Side-chain substitutions in a minibinder against the succinyl-CoA synthetase alpha subunit

A surface that mixes exposed backbone, small hydroxyl groups, nonpolar side chains and arginines poses a problem of chemical matching. A binder must cover the nonpolar parts closely while compensating the polar groups for the water they lose. The site considered here, on the alpha subunit of succinyl-CoA synthetase from Actinomycetes, is such a surface, and the binder is a helical miniprotein of 64 residues. All structures and changes in binding described below come from computation, with none measured in an experiment.

Target sequence: MTFLIDRDTRVLIQGITGTLGRFVVSMMAGAGLAPVAGVTPGRGGTSVDGVPVFDTIDEARRATGADASLVLVPAAGLRDAVLEAIDERLSTVALMVDGVPLGLSLDLISAAADAGVTLVGPNSPGVIAPGRCLLGALDPRRFTPGRVAIVSRSGGMMSTLAHTLTAAGFGQSTCVGIGGDSVIGLDMPAALRLAEADPDTDATVVFGEIGTTQEERVAALIAAGQLTKPIVVYIAGRAAPPGIRYSHAGAQSEGNRGTAASKIETLRTAGALIAERYTDVPRLLARARLSAGAGAAIGSSGGDATAGGASTGSTAGRG

Starting binder sequence: MTLIEQAREAAKKGDLEALLEVHFEIHDEYFEALERQNSEEVVKKLLDDSDEAFEMIKEYFKKN

The predicted pose of the binder on its target:
């Protein structure tokens, strides 16, 4: 089972001809990466830094086999762009745009679910599988191939965690920024189910935030035995001033410290490892590796790059 | 004091938690600049600052 993307994923960019699209293509090129196509209606037959541009996803898909989209279309065209990707049955669609109205998010999430299309976002930096694929506006230099997944609501936090893990000897399998909005397509429980099923993932680090129901739903999955791989949860524990700075809209009635402590204890009781500081994350992963024994090595730096017959992480992590 | 100056200060003190927090803030501003479609020059400056903070984090782990 593929954790959103892999080496064979063929990425297109909707809105490639805009300022953000050109920047993303340039950043990818700096790491030796490129999308297989761009889609901008009316610009078919052109190119962006050697990337062919098509008028429609159907044309791009037929010419290139594209099966995933990074959507960089401004808000005014967002509905039509995302519905096009859903109608074409792309596997994964990542929405970077911020400020999507709640009603539109609900409509798009429902349409994607009905079509079997995975929507990442809105307000997401996307997804990276280091050394295999990039579907997002993430800097590949911050990530190192390995066996530890990251599930984060914050793109900045995801990049910082990835480096912290790498420096401690834990490369990454798949890192997904699920988005900061209260309503998103791929939520934390769903992302953790993908990590559980992923043969390339031994453990997951989660950046959690106070005041959603996602943490309780994760705890229920662990308690039911549906999530068995180690999960380290880092809680955004900065001492933010009272107020809106550390709560999302859906957390207002549960934003006090006592409620957050209850959610943390629920996760801990279910079996998650709770990191209160960045420096706790590598230590908890190391402990989990020792507890899991010889058969479940969790990501070590460079372990996926061994020349001794181990492929570049495309082999089933089942071995 | 700018965020990158704060990162340099945290690195001098050996304060990894502060350095990671400042790096997070710099990189968050970088994502915001991308979303606003700020000029390439603005975006690149933020990425360069994030890279500098990244190098300080790497140096911390080499020494500790």
């Amino acid at each position: 089972m593929t954790f959103l993307i892999d080496r064979d994923t063929r990425v297109l960019i909707q809105g490639i001809t805009g300022t953000l699209g050109r920047f993303v293509v340039s950043m990818m090129a700096g790491a030796g990466l490129a999308p297989v196509a761009g889609v901008t209606p009316g610009r078919g037959g052109t190119s962006v830094d050697g990337v062919p541009v098509f008028d429609t996803i159907d044309e791009a898909r037929r010419a290139t086999g594209a099966d995933a989209s990074l959507v960089l279309v401004p808000a005014a065209g967002l509905r039509d762009a995302v519905l096009e990707a859903i109608d074409e049955r792309l596997s994964t669609v990542a929405l970077m745009v911020d400020g999507v109205p709640l009603g539109l998010s609900l409509d798009l999430i429902s349409a994607a679910a009905d079509a079997g299309v995975t929507l990442v976002g809105p307000n997401s930096p996307g997804v990276i599988a280091p050394g295999r694929c990039l579907l997002g506006a993430l800097d590949p230099r911050r990530f190192t191939p390995g066996r530890v997944a990251i599930v984060s609501r914050s793109g900045g936090m995801m990049s910082t965690l990835a480096h912290t893990l790498t420096a401690a000897g834990f490369g990454q399998s798949t890192c997904v920024g699920i988005g900061g909005d209260s309503v998103i397509g791929l939520d934390m429980p769903a992302a953790l189910r993908l990590a559980e099923a992923d043969p390339d993932t031994d453990a997951t680090v989660v950046f959690g935030e106070i005041g959603t129901t996602q943490e309780e739903r994760v705890a229920a999955l662990i308690a039911a035995g549906q999530l068995t791989k180690p999960i380290v949860v880092y809680i955004a524990g900065r001492a933010a001033p009272p107020g809106i700075r550390y709560s999302h809209a859906g957390a207002q009635s549960e934003g006090n410290r006592g409620t957050a402590a209850s959610k943390i204890e629920t996760l801990r009781t279910a079996g998650a490892l709770i990191a209160e500081r960045y420096t706790d994350v590598p230590r908890l992963l190391a402990r989990a590796r020792l507890s899991a024994g010889a058969g479940a090595a969790i990501g070590s730096s460079g372990g996926d790059a061994t020349a001794g017959g181990a492929s570049t992480g495309s082999t089933a992590g089942r071995g | 004091m700018t965020l990158i100056e704060q990162a340099r200060e945290a690195a001098k003190k050996g304060d990894l938690e502060a350095l990671l927090e400042v790096h997070f803030e710099i990189h968050d501003e970088y994502f915001e600049a991308l979303e606003r479609q700020n000029s390439e020059e603005v975006v690149k400056k933020l990425l360069d600052d994030s890279d500098e903070a990244f190098e300080m984090i790497k140096e911390y782990f080499k020494k500790n």

Trial 1 substitutes L to H at position 20 and F to Q at position 24, both in the binder's second helix, and ranks worse than the starting design. Originally, binder L20 lies against target T160 and Y278, and binder F24 covers target G156 and M157. The variant cannot be placed reliably on the target. Making both side chains more polar probably costs nonpolar packing.

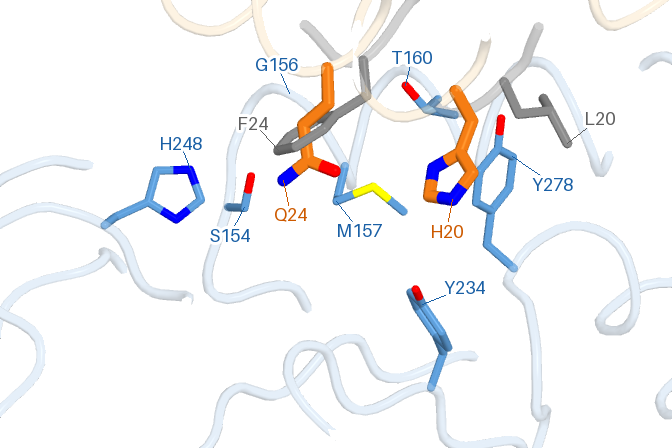
L to H at position 20 and F to Q at position 24, with old side chains in gray, new ones in orange, and target residues including G156, M157, T160 and Y278 in blue. Dashes in these pictures mark polar contacts in a single prediction; the text counts only contacts that most of the models share.

Trial 2 changes F to E at position 31 and L to V at position 34, and predicted binding is weaker than at the start. Further along the second helix, binder F31 rests on target P125, G155 and G156, while binder L34 meets target L20, F23 and M96. No dependable model of the new complex emerges. Glutamate plausibly suits an uncharged proline and glycine surface poorly, and valine has less reach than leucine.

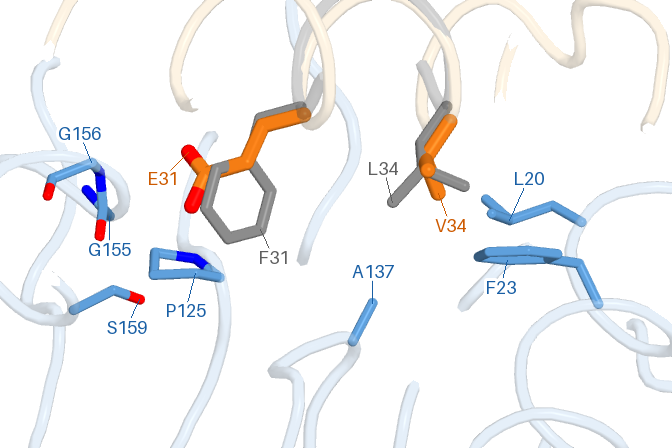
F to E at position 31 and L to V at position 34, beside target L20, F23, P125, G155 and G156.

In trial 3, F to W at position 24 and K to Y at position 58 make predicted binding far stronger than at the start. Binder W24 keeps the contact with target M157 and adds a hydrogen bond to target T160. In the third helix, binder K58 had no consistent partner, whereas Y58 lies against target H163, T166 and A167. The binder also shifts, so the gain could come from either side chain or from the new placement. This variant becomes the best design so far, and both substitutions carry forward.

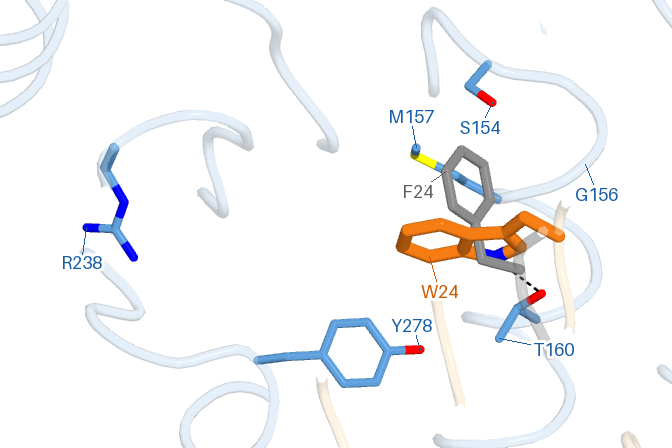
F to W at position 24, among target S154, G156, M157, T160, R238 and Y278.

Trial 4, with L to W at position 20 and L to Y at position 34, ranks far worse than the best design so far. The binder's leucines contact target Y278 and F23, respectively. Larger rings may not fit against these aromatic partners, although the variant's placement is too uncertain to show a clash.

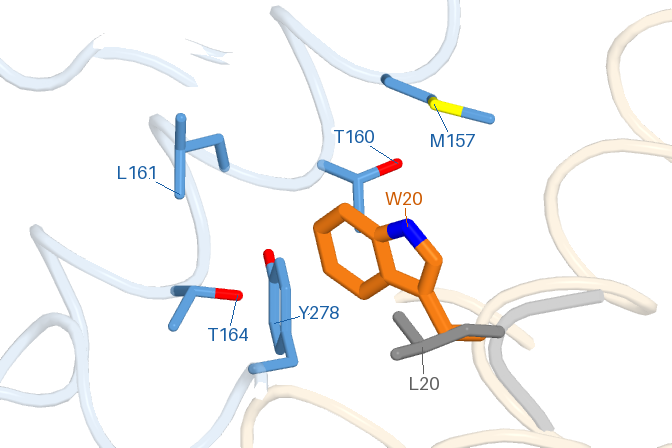
L to W at position 20, overlaid on the earlier design's pose near target M157, T160, L161, T164 and Y278.

Trial 5 substitutes F to S at position 54 and Y to R at position 58, and computed binding goes up sharply. Binder F54 lay against target R142, S159 and H163. The smaller S54 still touches target R142 and H163, and forms hydrogen bonds to the former and, through backbone, to the latter. Binder R58 only grazes target H163 and A167, giving up the tyrosine's packing.

The binder moves again, bringing its E17 back against target R277 and Y278. Binder W24 now sits among target G156, M157, F207, A236 and R238, with a hydrogen bond to target S154. Removing bulk from the third helix may let the second helix seat better, though neither substitution is tested alone. Both are kept in the new best design so far.

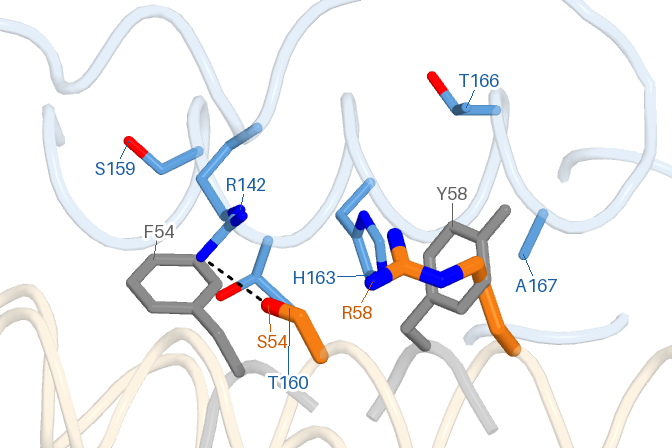
F to S at position 54 and Y to R at position 58, with target R142, S159, H163, T166 and A167.

In trial 6, W to Q at position 24 and R to H at position 58 are together expected to hurt greatly. The variant has no reliable bound arrangement. Because binder R58 hardly engages the target while W24 is extensively packed, loss of the indole ring is the likelier cause.

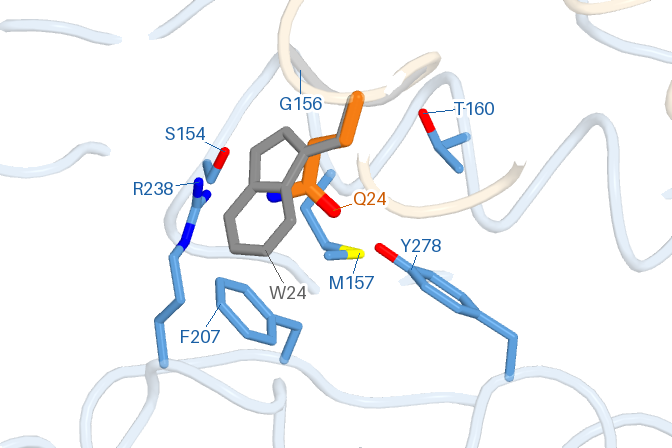
W to Q at position 24, superimposed on the earlier design's pose with target S154, M157, F207 and R238.

Trial 7 changes W to H at position 24 and Y to W at position 30, and computed binding goes down. Binder H24 still covers target G156 and M157 but loses target F207, A236 and R238, along with the hydrogen bond to target S154. Binder W30 spreads across target F23, M27, A137, L138 and D139, yet lacks the tyrosine's hydrogen bond to the A137 backbone. The broader contact at position 30 apparently does not repay these losses.

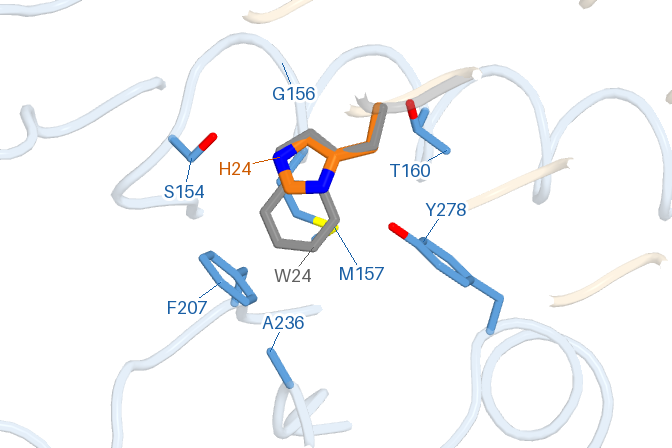
W to H at position 24, near target S154, G156, M157, F207 and A236.

Trial 8 combines E to M at position 35 with S to Y at position 54, and predicted binding is much weaker. Binder E35 only brushes target M96, V97 and D98, whereas M35 settles against M96. Binder Y54 touches target R142 and hydrogen bonds to target H163, but the serine's bond to R142 is gone. The binder shifts, and its W24 trades target R238 for Y234 and Y278. A ring at position 54 may be disturbing the placement that serine allows.

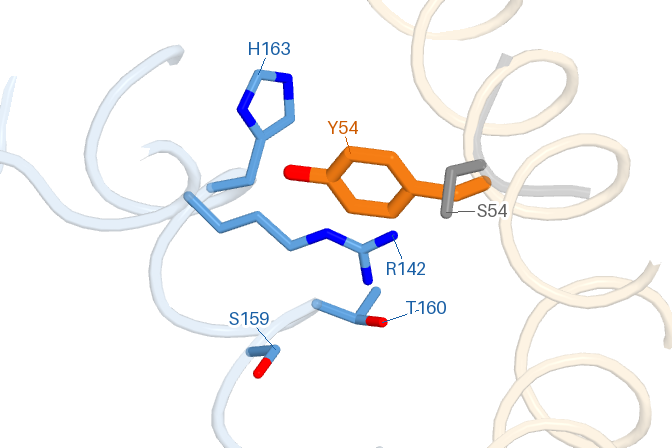
S to Y at position 54, with the old binder laid onto the new pose beside target R142, S159, T160 and H163.

With H to E at position 27 and F to Y at position 31, trial 9 ranks worse. Binder E27 stays on target G156 and S159 but loses the histidine's contact with target R142, despite its complementary charge. Binder Y31 retains the phenylalanine's packing and adds a hydrogen bond to target S159. Further away, binder E17 loses its bonds to the backbone of target Y278 and T279. The local contacts alone do not clearly explain the decline.

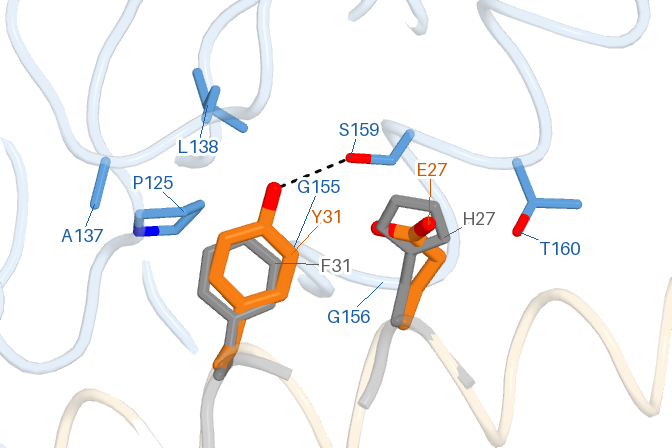
H to E at position 27 and F to Y at position 31, facing target P125, L138, G155, G156 and S159.

Trial 10 substitutes D to Q at position 51 and S to Y at position 54, and computed binding falls steeply. Binder D51, in the third helix, forms salt bridges with target R141 and R142, which neutral glutamine cannot reproduce. The new contacts are uncertain, but the lost charge and the added bulk at position 54 could both contribute.

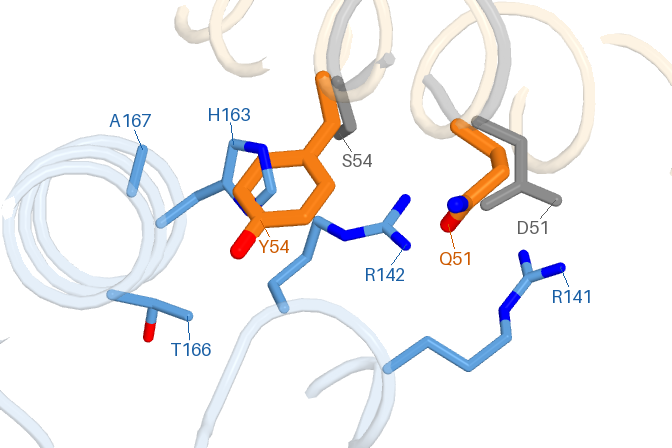
D to Q at position 51 and S to Y at position 54, overlaid on the earlier design's pose near target R141, R142 and H163.

In trial 11, W to L at position 24 and D to G at position 51 give far weaker predicted binding. No trustworthy placement results. Leucine is nonpolar but lacks the indole's breadth and hydrogen bond donor. Glycine removes the charge facing the target's arginines and may also destabilize the binder's third helix.

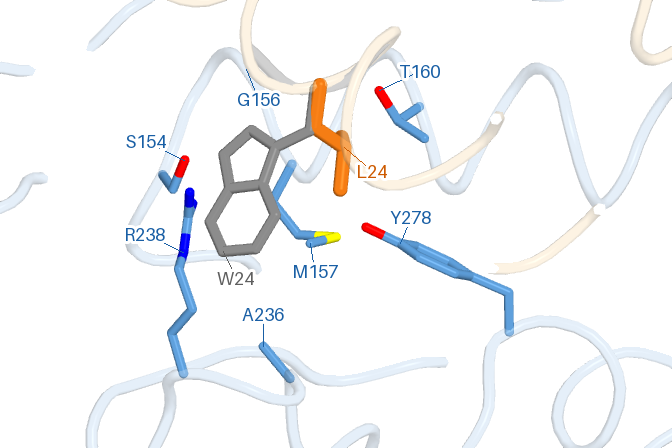
W to L at position 24, laid onto the earlier design's pose among target S154, M157, A236 and R238.

Trial 12 pairs D to L at position 28 with S to Y at position 50 and ranks far worse. Binder D28 makes only marginal contact with target S154, G156 and R238, while binder S50 hydrogen bonds to target R142. Tyrosine may crowd that arginine, and leucine may suit its partly polar surroundings poorly, but there is no reliable structure to support either explanation.

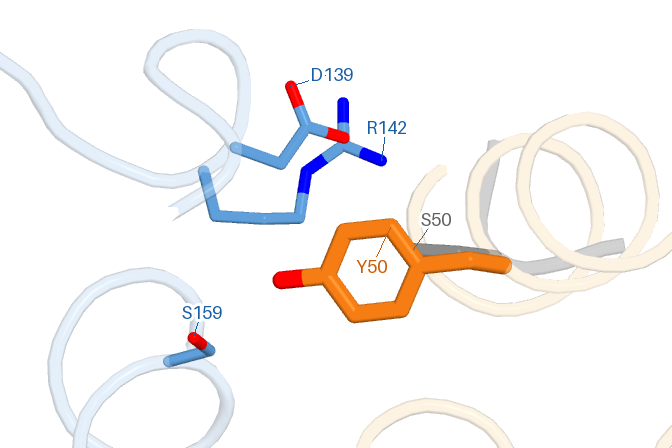
S to Y at position 50, superimposed on the earlier design's pose beside target D139, R142 and S159.

Trial 13 changes L to F at position 34 and F to V at position 61, a combination expected to hurt substantially. Binder F34 keeps target L20 and F23 and adds target V24, M96 and A137. Binder V61 meets target T164, Y278 and T279, where F61 lay on target A167 and A168. The binder shifts, and its E17 comes away from target R277 and Y278. Extra contact at one end of the second helix may come at the expense of the other end.

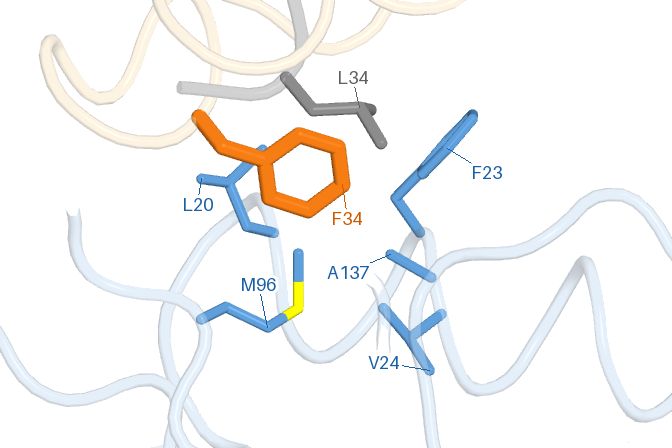
L to F at position 34, with target L20, F23, V24, M96 and A137.

In trial 14, W to D at position 24 and Y to L at position 30 send computed binding far down. The variant's position on the target is unresolved. Aspartate puts a short, charged group where the indole met target M157 and F207, probably at a high cost in desolvation. Leucine also gives up the ring that binder Y30 sets against target F23 and the hydroxyl that can bond to target backbone.

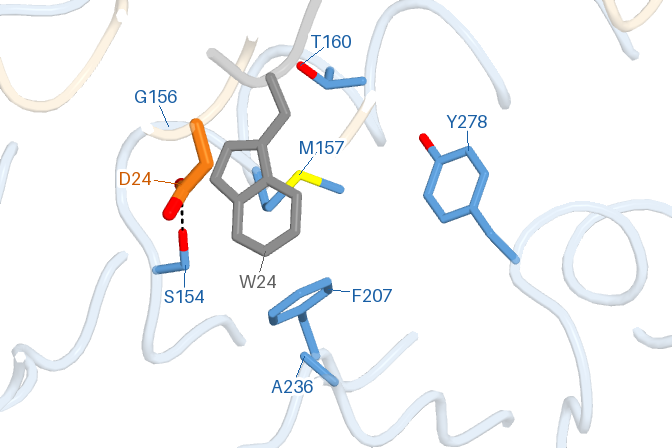
W to D at position 24, near target S154, G156, M157, F207 and A236.

Trial 15 combines W to D at position 24 with F to I at position 61, and it ranks far worse. This complex also cannot be modelled with confidence. The shared aspartate is a plausible cause in both trials, although isoleucine may additionally cover target A167 and A168 less well than phenylalanine does.

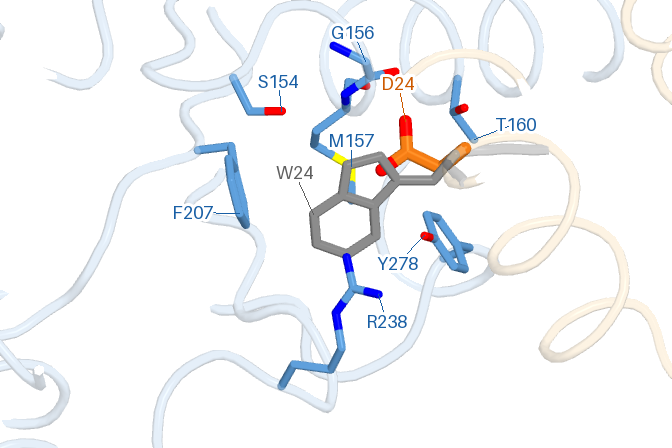
W to D at position 24, overlaid on the earlier design's pose with target S154, M157, F207 and R238.

Trial 16 substitutes L to Y at position 20 and S to Y at position 50, and predicted binding is much weaker. Binder L20 fits among target T160, T164 and Y278, and binder S50 bonds to target R142. The new contacts cannot be assigned reliably. Crowding at either position would agree with trials 4 and 12, though each of those also carries a second substitution.

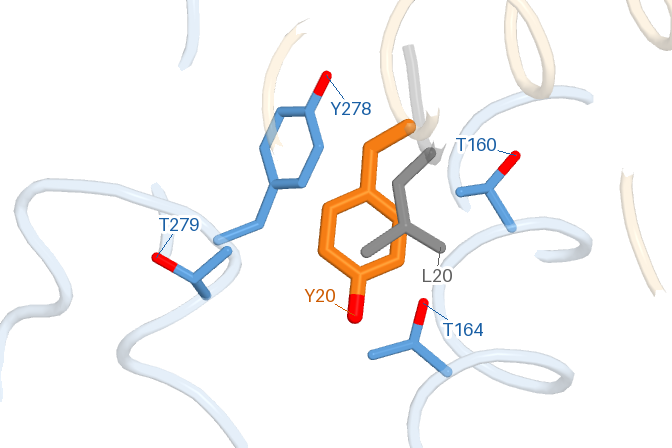
L to Y at position 20, beside target T160, T164, Y278 and T279.

The best design overall is that of trial 5, which ranks far better than the start and has a confidently predicted interface. It differs from the start by F to W at position 24, F to S at position 54 and K to R at position 58.

Final binder sequence: MTLIEQAREAAKKGDLEALLEVHWEIHDEYFEALERQNSEEVVKKLLDDSDEASEMIREYFKKN

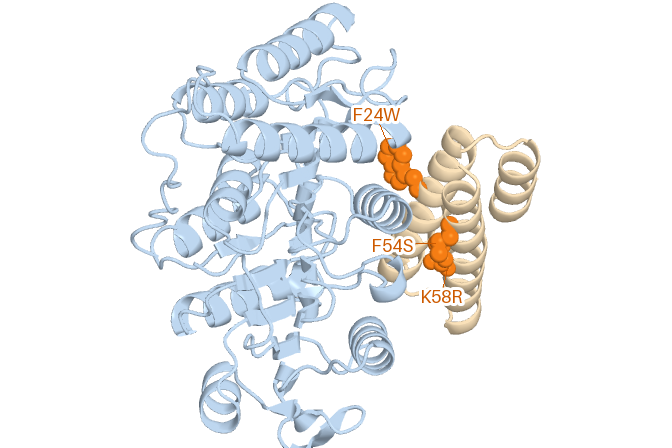
The whole final complex, with the target in pale blue, the binder in pale orange and the side chains that differ from the start as orange spheres.

The predictions favor a binder whose second helix carries most of the packing. At position 24 they favor tryptophan, which reaches target M157, F207 and A236 while bonding to target S154; every variant that replaces it ranks worse. Around it, they favor leucines at binder positions 20 and 34, histidine at 27, tyrosine at 30 against target F23, and phenylalanine at 31 over the target's proline and glycines. Binder E17, though never substituted, appears to secure one end through the backbone of target Y278 and T279.

On the third helix, the predictions favor small polar side chains facing the target's arginines: serines at positions 50 and 54 for target R142, and aspartate at 51 for target R141 and R142. Phenylalanine at 61 covers target A167 and A168, while position 58 seems to need little contact. The changes to avoid appear to be a smaller side chain at 24, loss of the charge at 51, and aromatic rings at 20, 34, 50 or 54, even where they add local contacts. Because every trial changes a pair of residues, these preferences for individual positions remain inferences.